Substitutions in a minibinder against a Bartonella pyrophosphokinase

The target is 2-amino-4-hydroxy-6-hydroxymethyldihydropteridine pyrophosphokinase from Bartonella: MKAWLGLGGNIGDVCSTFKNALTFLQETNELIVLTSSHLYKTSPWGRVDQNDFLNLCLLIETTLDPEKLLDKCLYVEKKSGRQRIEKWGPRTLDIDILAYENISYLKTEKLTLPHPFLTERAFVLRPLNDIAPELIISGKTIRQWNAEVVDDNIEKLNFEFIV

The starting binder is: SQEEIERLEEAADDVFDDIHATQKQVEYVAFMLKRAEAAGAPGEEIADLRGMLERNQRKLRRLQRRFEELKRRLAEAEAAQ

Co-folded model of the target and the binder:
Amino acid sequence: MKAWLGLGGNIGDVCSTFKNALTFLQETNELIVLTSSHLYKTSPWGRVDQNDFLNLCLLIETTLDPEKLLDKCLYVEKKSGRQRIEKWGPRTLDIDILAYENISYLKTEKLTLPHPFLTERAFVLRPLNDIAPELIISGKTIRQWNAEVVDDNIEKLNFEFIV
Amino acid sequence: SQEEIERLEEAADDVFDDIHATQKQVEYVAFMLKRAEAAGAPGEEIADLRGMLERNQRKLRRLQRRFEELKRRLAEAEAAQ
Repeated sequence: MKAWLGLGGNIGDVCSTFKNALTFLQETNELIVLTSSHLYKTSPWGRVDQNDFLNLCLLIETTLDPEKLLDKCLYVEKKSGRQRIEKWGPRTLDIDILAYENISYLKTEKLTLPHPFLTERAFVLRPLNDIAPELIISGKTIRQWNAEVVDDNIEKLNFEFIV
Repeated sequence: SQEEIERLEEAADDVFDDIHATQKQVEYVAFMLKRAEAAGAPGEEIADLRGMLERNQRKLRRLQRRFEELKRRLAEAEAAQ
């Protein structure tokens, strides 16, 4: 089954954190990363001494059902996201399931598909449009959703991970 | 003992991670509820989302209390060395 993941981070060496996440996601036969988007950078409010946020999307092939895939994502967040600047400090990596092949709607106590932010946030739509412009979510293609969401604080970077 | 300190640290780390995951779920369900209310969704859907939000909020409070308890026990174990 195909699925689409969103990765986000803003603490430490985010590119290395994302590379480690790709490795941990694929450490078993249950999940293969097929394609990654470009990286996108979001500036947090301009005047605050905070790191920029980086986002990317992945197309994956998996044998895991949605809830088991969620468990895998949470495991990788823990393994790749550990940063010990401060004990129990902010998490350095977020991995979200954006969509899952052949599931138009799913809602459990732990998981909603499509992801509630998918059609609302540029930091999801921009990278998802790189890898899935024709994917239909809630009656429109990602290309259509992406064109409707305006955000002046997001920038495409010319970095691609080799998958 | 050192074994007890390591066990408490691991438990606290796990609870901390569960707090993070639950905080995200609360945010996502709260967003869905707000969107459903604005769209005039059926009362059954609104009630379902409110129930889900309340259950996740209770889970979050429970995890936060457990985290604070584990931190206290860890401090006590460290001081006993």

All structures and binding effects here are computed, and only experiments could confirm them.

Does Y28E, in the binder's first helix, reduce affinity for the target? Yes, predicted affinity decreases. Tyrosine hydrogen-bonds to target D96 and rests against H115 and F117. Glutamate hydrogen-bonds to H115, but gives up F117 and puts a negative charge beside D96, which may account for the loss. The starting design remains the incumbent, the best so far.

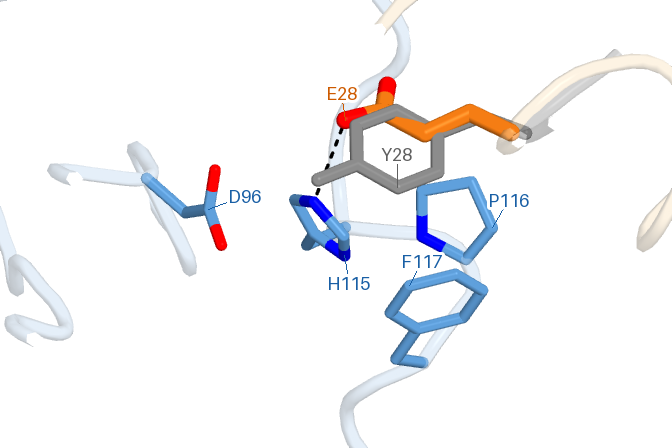
Y28E near target D96, H115 and F117, with the old side chain gray, the new one orange and target residues blue. Throughout, dashed lines are the polar contacts of just the one model drawn; the text goes by what most predictions agree on, which may be fewer bonds.

If you tried F16Y, Q25N, F31L and L49F together, what would you anticipate? A large predicted decline. Binder F16 normally covers target W88 and G89, Q25 bonds to the E109 backbone, F31 lies against P116, F117 and E120, and L49 grazes K107. The variant has no reliable docked arrangement, so no single substitution can be blamed, and all are dropped.

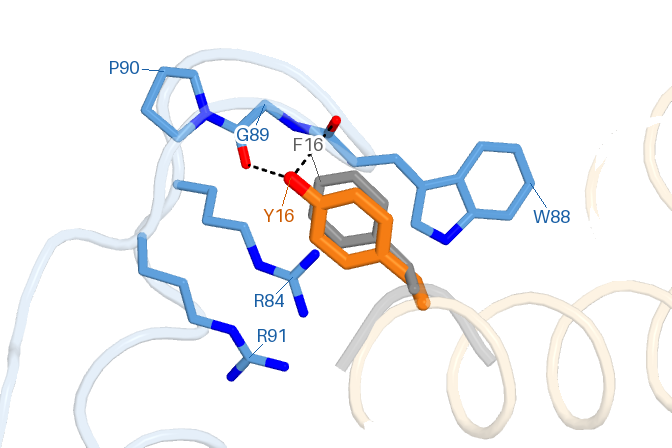
F16Y beside target W88, G89 and R91.

Would D48N, in the second helix, be worth keeping? No, modelled binding declines sharply. Aspartate forms a salt bridge with target K107, while the variant cannot be placed with any certainty. Asparagine is similar in size but neutral, suggesting that charge matters here, though one bridge hardly explains so large an effect.

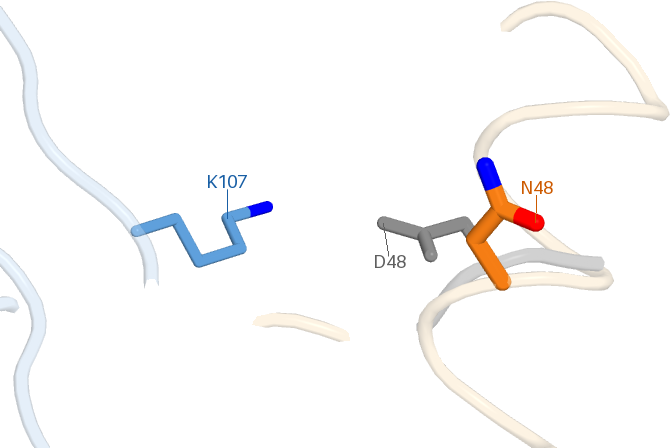
D48N beside target K107.

If we introduce K24Q, Y28H, F31W and L74E, does binding go down? Yes, it is predicted to drop steeply, leaving no trustworthy complex. Binder K24 normally pairs with the target's acidic E77, D94 and D96, and glutamine cannot supply that charge. This is a plausible cause, but the same step alters both aromatic residues facing target F117, along with the binder's peripheral L74. The incumbent stays.

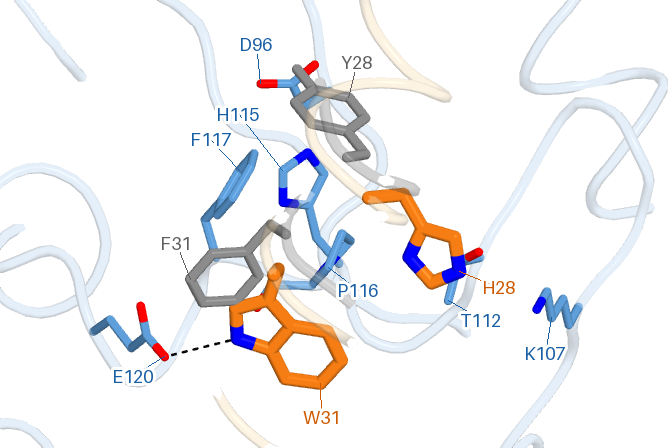
F31W and Y28H near target D96, H115, P116 and F117.

Does combining D13P, E27F, F31Y and R55Y reduce affinity? Yes, computed affinity falls greatly, and the docking becomes uncertain. The set removes salt bridges from binder D13 to target R84 and from binder R55 to target E109, and changes two neighbors of target F117. Proline may also disrupt the first helix. These effects cannot be separated, and nothing is kept.

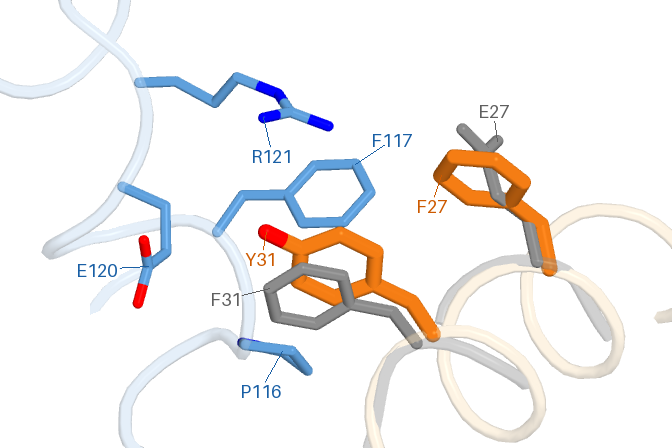
F31Y and E27F near target P116, F117 and E120, with the variant laid onto the earlier design's pose.

What would you expect from Q25R? A predicted improvement. Glutamine bonds to the backbone of target E109 and touches K110. Arginine retains both, adds hydrogen bonds to the T108 backbone and to T112, and lies along L111. Its length and several hydrogen-bond donors seem well suited to a loop with exposed carbonyls. This design becomes the incumbent.

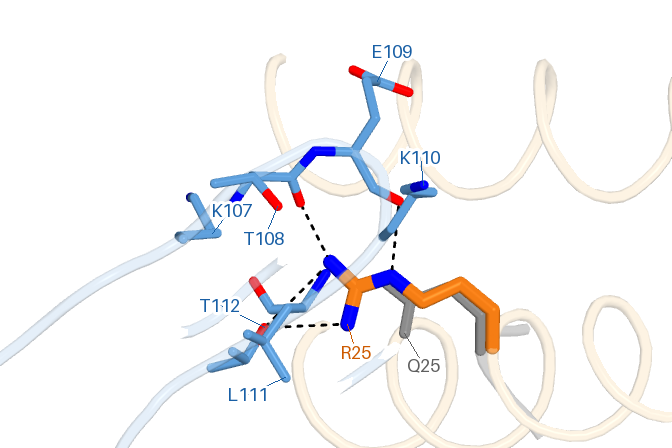
Q25R against the target loop from K107 to T112.

If Y28R were adopted, would it be worth keeping? No, predicted binding declines. Arginine makes a salt bridge with target D96, hydrogen-bonds to H115 and touches P116, while tyrosine's contact with F117 disappears. The new contacts look attractive and do not explain the result. Offering a complementary charge is evidently not enough here.

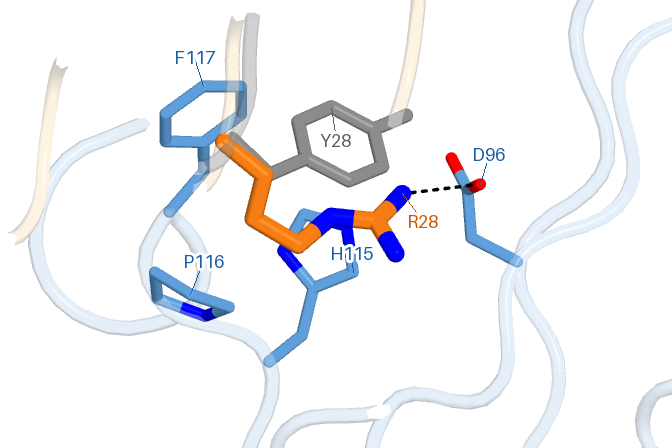
Y28R among target D96, H115, P116 and F117.

If we introduce L74K in the binder's second helix, does binding go down? No, it holds about steady in the model. Leucine and lysine both only brush target W88, so there is probably little to gain or lose. New contacts from binder E9 and D13 to target K87 bring no clear benefit, and the incumbent keeps leucine.

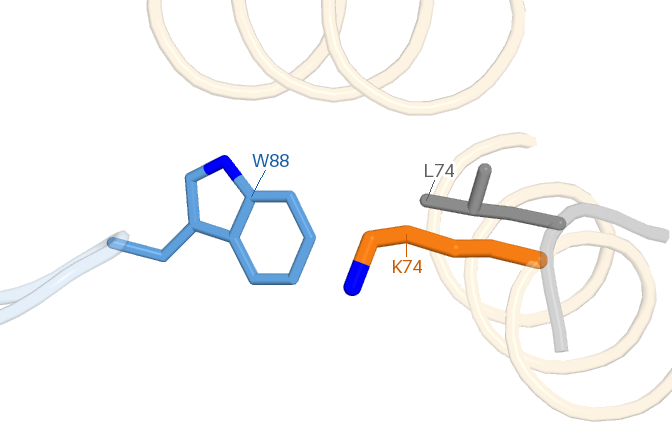
Binder substitution L74K near target W88.

Do F16L, D48F, L49M and M52S together reduce affinity? Yes, predicted affinity plunges, and no dependable binding arrangement emerges. The set removes the ring lying against target R84 and W88 and changes three residues around target K107. Losing the charge at binder position 48 echoes D48N, but this step cannot isolate its effect. The set is discarded.

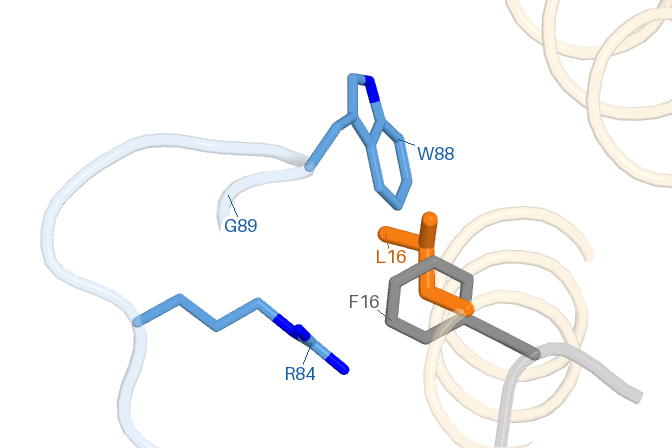
F16L near target R84, W88 and G89.

If you tried Y28E on the current incumbent, what would you anticipate? An improvement in predicted binding. As before, glutamate replaces tyrosine's bond to target D96 with one to H115, loses F117 and sits near a like charge. This time it also touches P116. The background differs from the first step only by Q25R, so the nearby arginine may offset the charge or shift the fit, though the contacts do not settle why the outcome reverses. Y28E joins the incumbent.

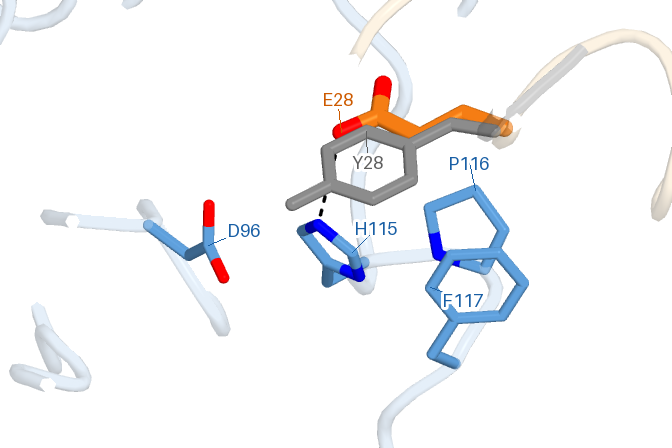
Y28E in the R25 background, near target D96, H115 and P116.

Would D48E be worth keeping? Not especially; computed binding barely changes. The longer glutamate forms the same salt bridge with target K107 as aspartate, consistent with charge mattering more than reach. The incumbent retains aspartate.

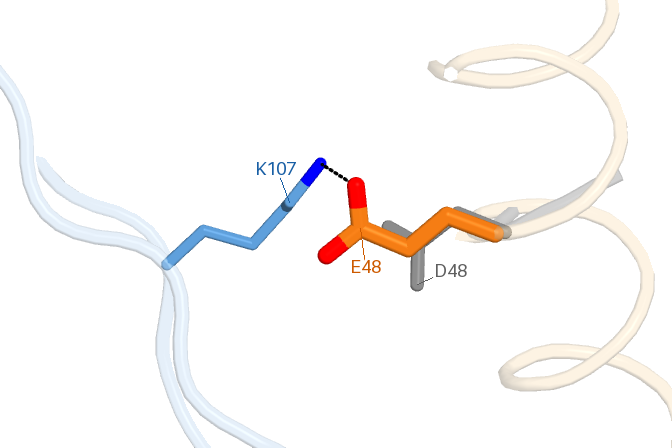
D48E beside target K107.

If we introduce V26I, does binding go down? No, it is expected to hold steady. Neither side chain makes lasting contact with the target from this spot in the first helix, so the extra carbon presumably has little to act on. Valine stays.

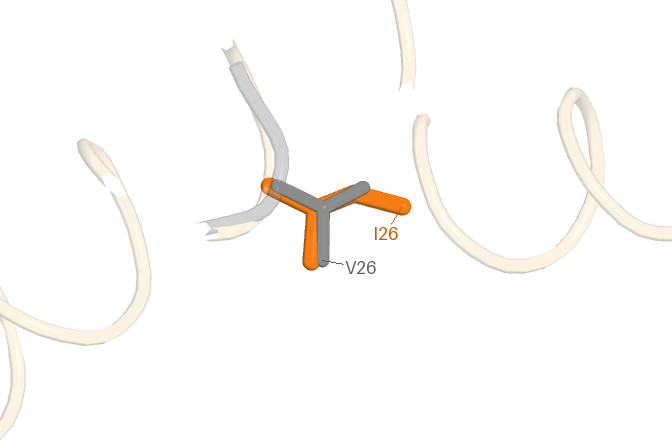
V26I, with no target residue close enough to be drawn.

Does A21Y reduce affinity? No, predicted affinity seems steady. Tyrosine preserves alanine's contact with target L74 and adds hydrogen bonds to E77 and R91, while binder R35 loses its bond to the target P116 backbone. These changes may cancel, or the new bonds may merely replace bonds to water. Alanine stays.

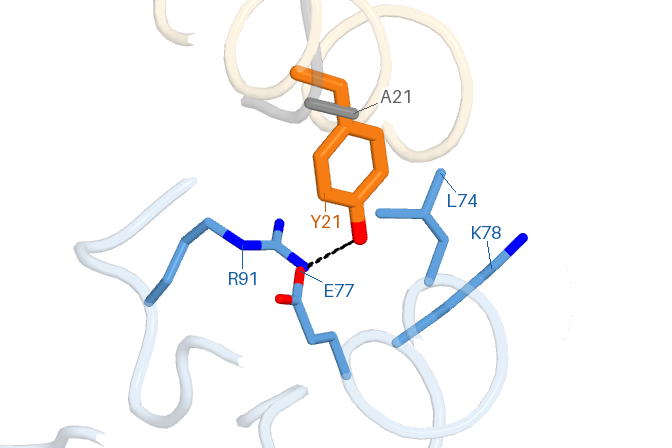
A21Y among target L74, E77, K78 and R91.

What would you anticipate from D17W, H20L, D48E and N56L together? A predicted improvement. Binder D17 touches target K78 and forms salt bridges with R84 and R91. Tryptophan trades those bridges for a broad contact with E77, K78, G81 and R91. Its ring may fit well over the small glycine and the carbon chains of the charged residues.

Leucine at binder position 20 loses histidine's hydrogen bond to target D94, but stays against R91 and bonds to it through the backbone. Binder E48 keeps the bridge to target K107, and position 56 only skims target E109 with either residue. Since D48E alone is neutral, the gain probably comes from the others, but none can be singled out. All four enter the incumbent.

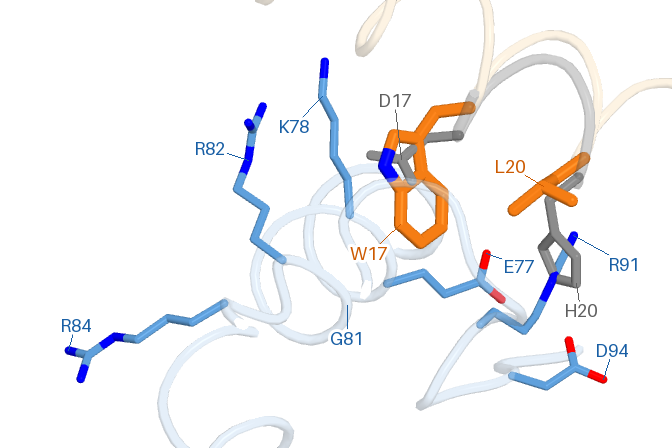
D17W and H20L near target E77, K78, G81, R91 and D94.

If M52R were adopted, would it be worth keeping? No, modelled binding declines. Methionine nestles against target K107 in the second helix's contact area. Arginine also does so, and adds a bond to the T108 backbone and a salt bridge with E109, but it brings positive charge close to K107. Binder R25 also loses its bond to the target K110 backbone. Repulsion and disturbance of that loop may outweigh the additions.

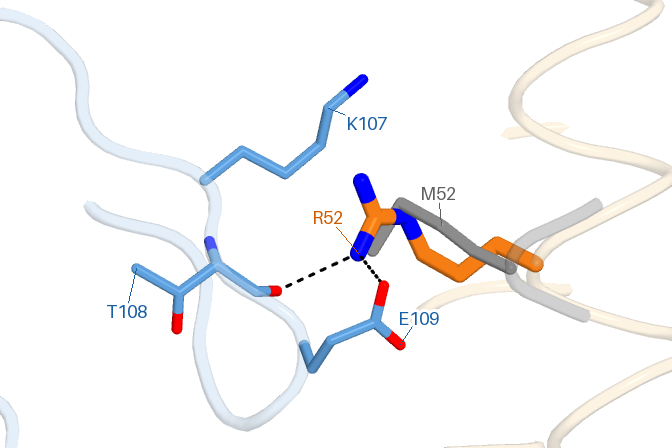
M52R near target K107, T108 and E109.

If we introduce F31A, does binding go down? Yes, predicted binding drops sharply. Phenylalanine spans target P116, F117 and E120, whereas alanine reaches only F117. Binder E28 also loses target H115, and binder K24 loses its bridge to target E77. The ring thus appears both to bury surface and to steady neighboring contacts, and it stays.

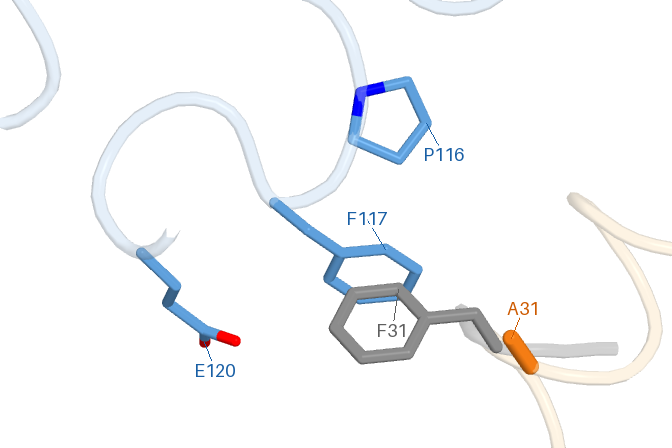
F31A facing target P116, F117 and E120.

Does R25V reduce affinity? Yes, computed affinity decreases greatly. Arginine hydrogen-bonds to the target backbone from T108 through L111, and to T112. Valine is short and has no side-chain donor, leaving only a touch against K110. Together with Q25R, this points to reach and hydrogen bonding as what the loop rewards. Arginine stays.

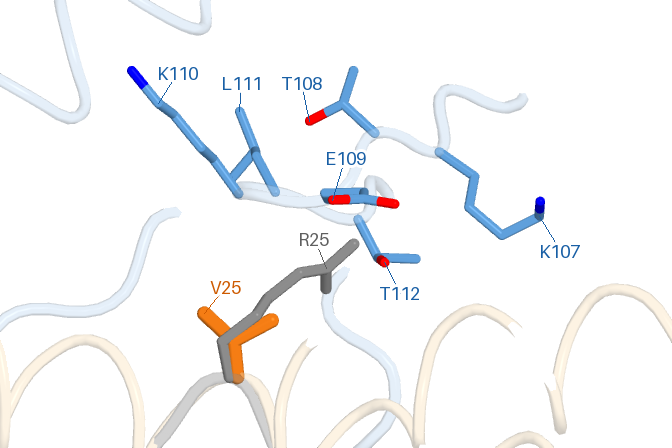
R25V against the target loop from K107 to T112.

If you tried E48D, what would you anticipate? Essentially no change in predicted binding. Either acid bridges to target K107, just as in the earlier background. The incumbent keeps glutamate.

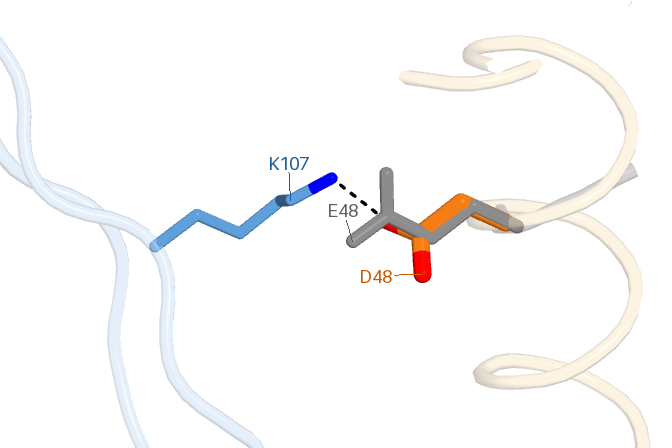
E48D beside target K107.

The best design overall carries D17W, H20L, Q25R, Y28E, D48E and N56L, and is predicted to bind far better than the start, with a confidently modelled interface: SQEEIERLEEAADDVFWDILATQKRVEEVAFMLKRAEAAGAPGEEIAELRGMLERLQRKLRRLQRRFEELKRRLAEAEAAQ

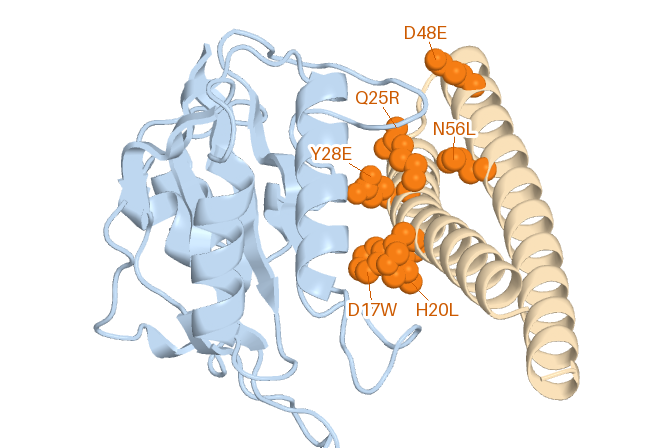
The whole final complex, with the target pale blue, the binder pale orange and side chains that differ from the start as orange spheres.

Against this target, the predictions most clearly favor three features in the binder: arginine at 25 to bond along the target's T108 to T112 loop, phenylalanine at 31 to cover target P116 and F117, and either acid at 48 to meet target K107. They favor glutamate at 28 beside target H115 once R25 is present, and methionine over arginine at 52.

Tryptophan at binder position 17 and leucine at 20, facing the target's E77 to G81 helix and R91, are favored as part of a group. Binder K24 at the target's acidic patch and binder F16 against target W88 look worth preserving, although neither is tested alone. Binder positions 21, 26 and 74 tolerate the single substitutions tried.

The predictions argue against shrinking the side chains at binder positions 25 or 31, neutralizing 48, or placing arginine at 28 or 52, where a new salt bridge still comes with weaker modelled binding.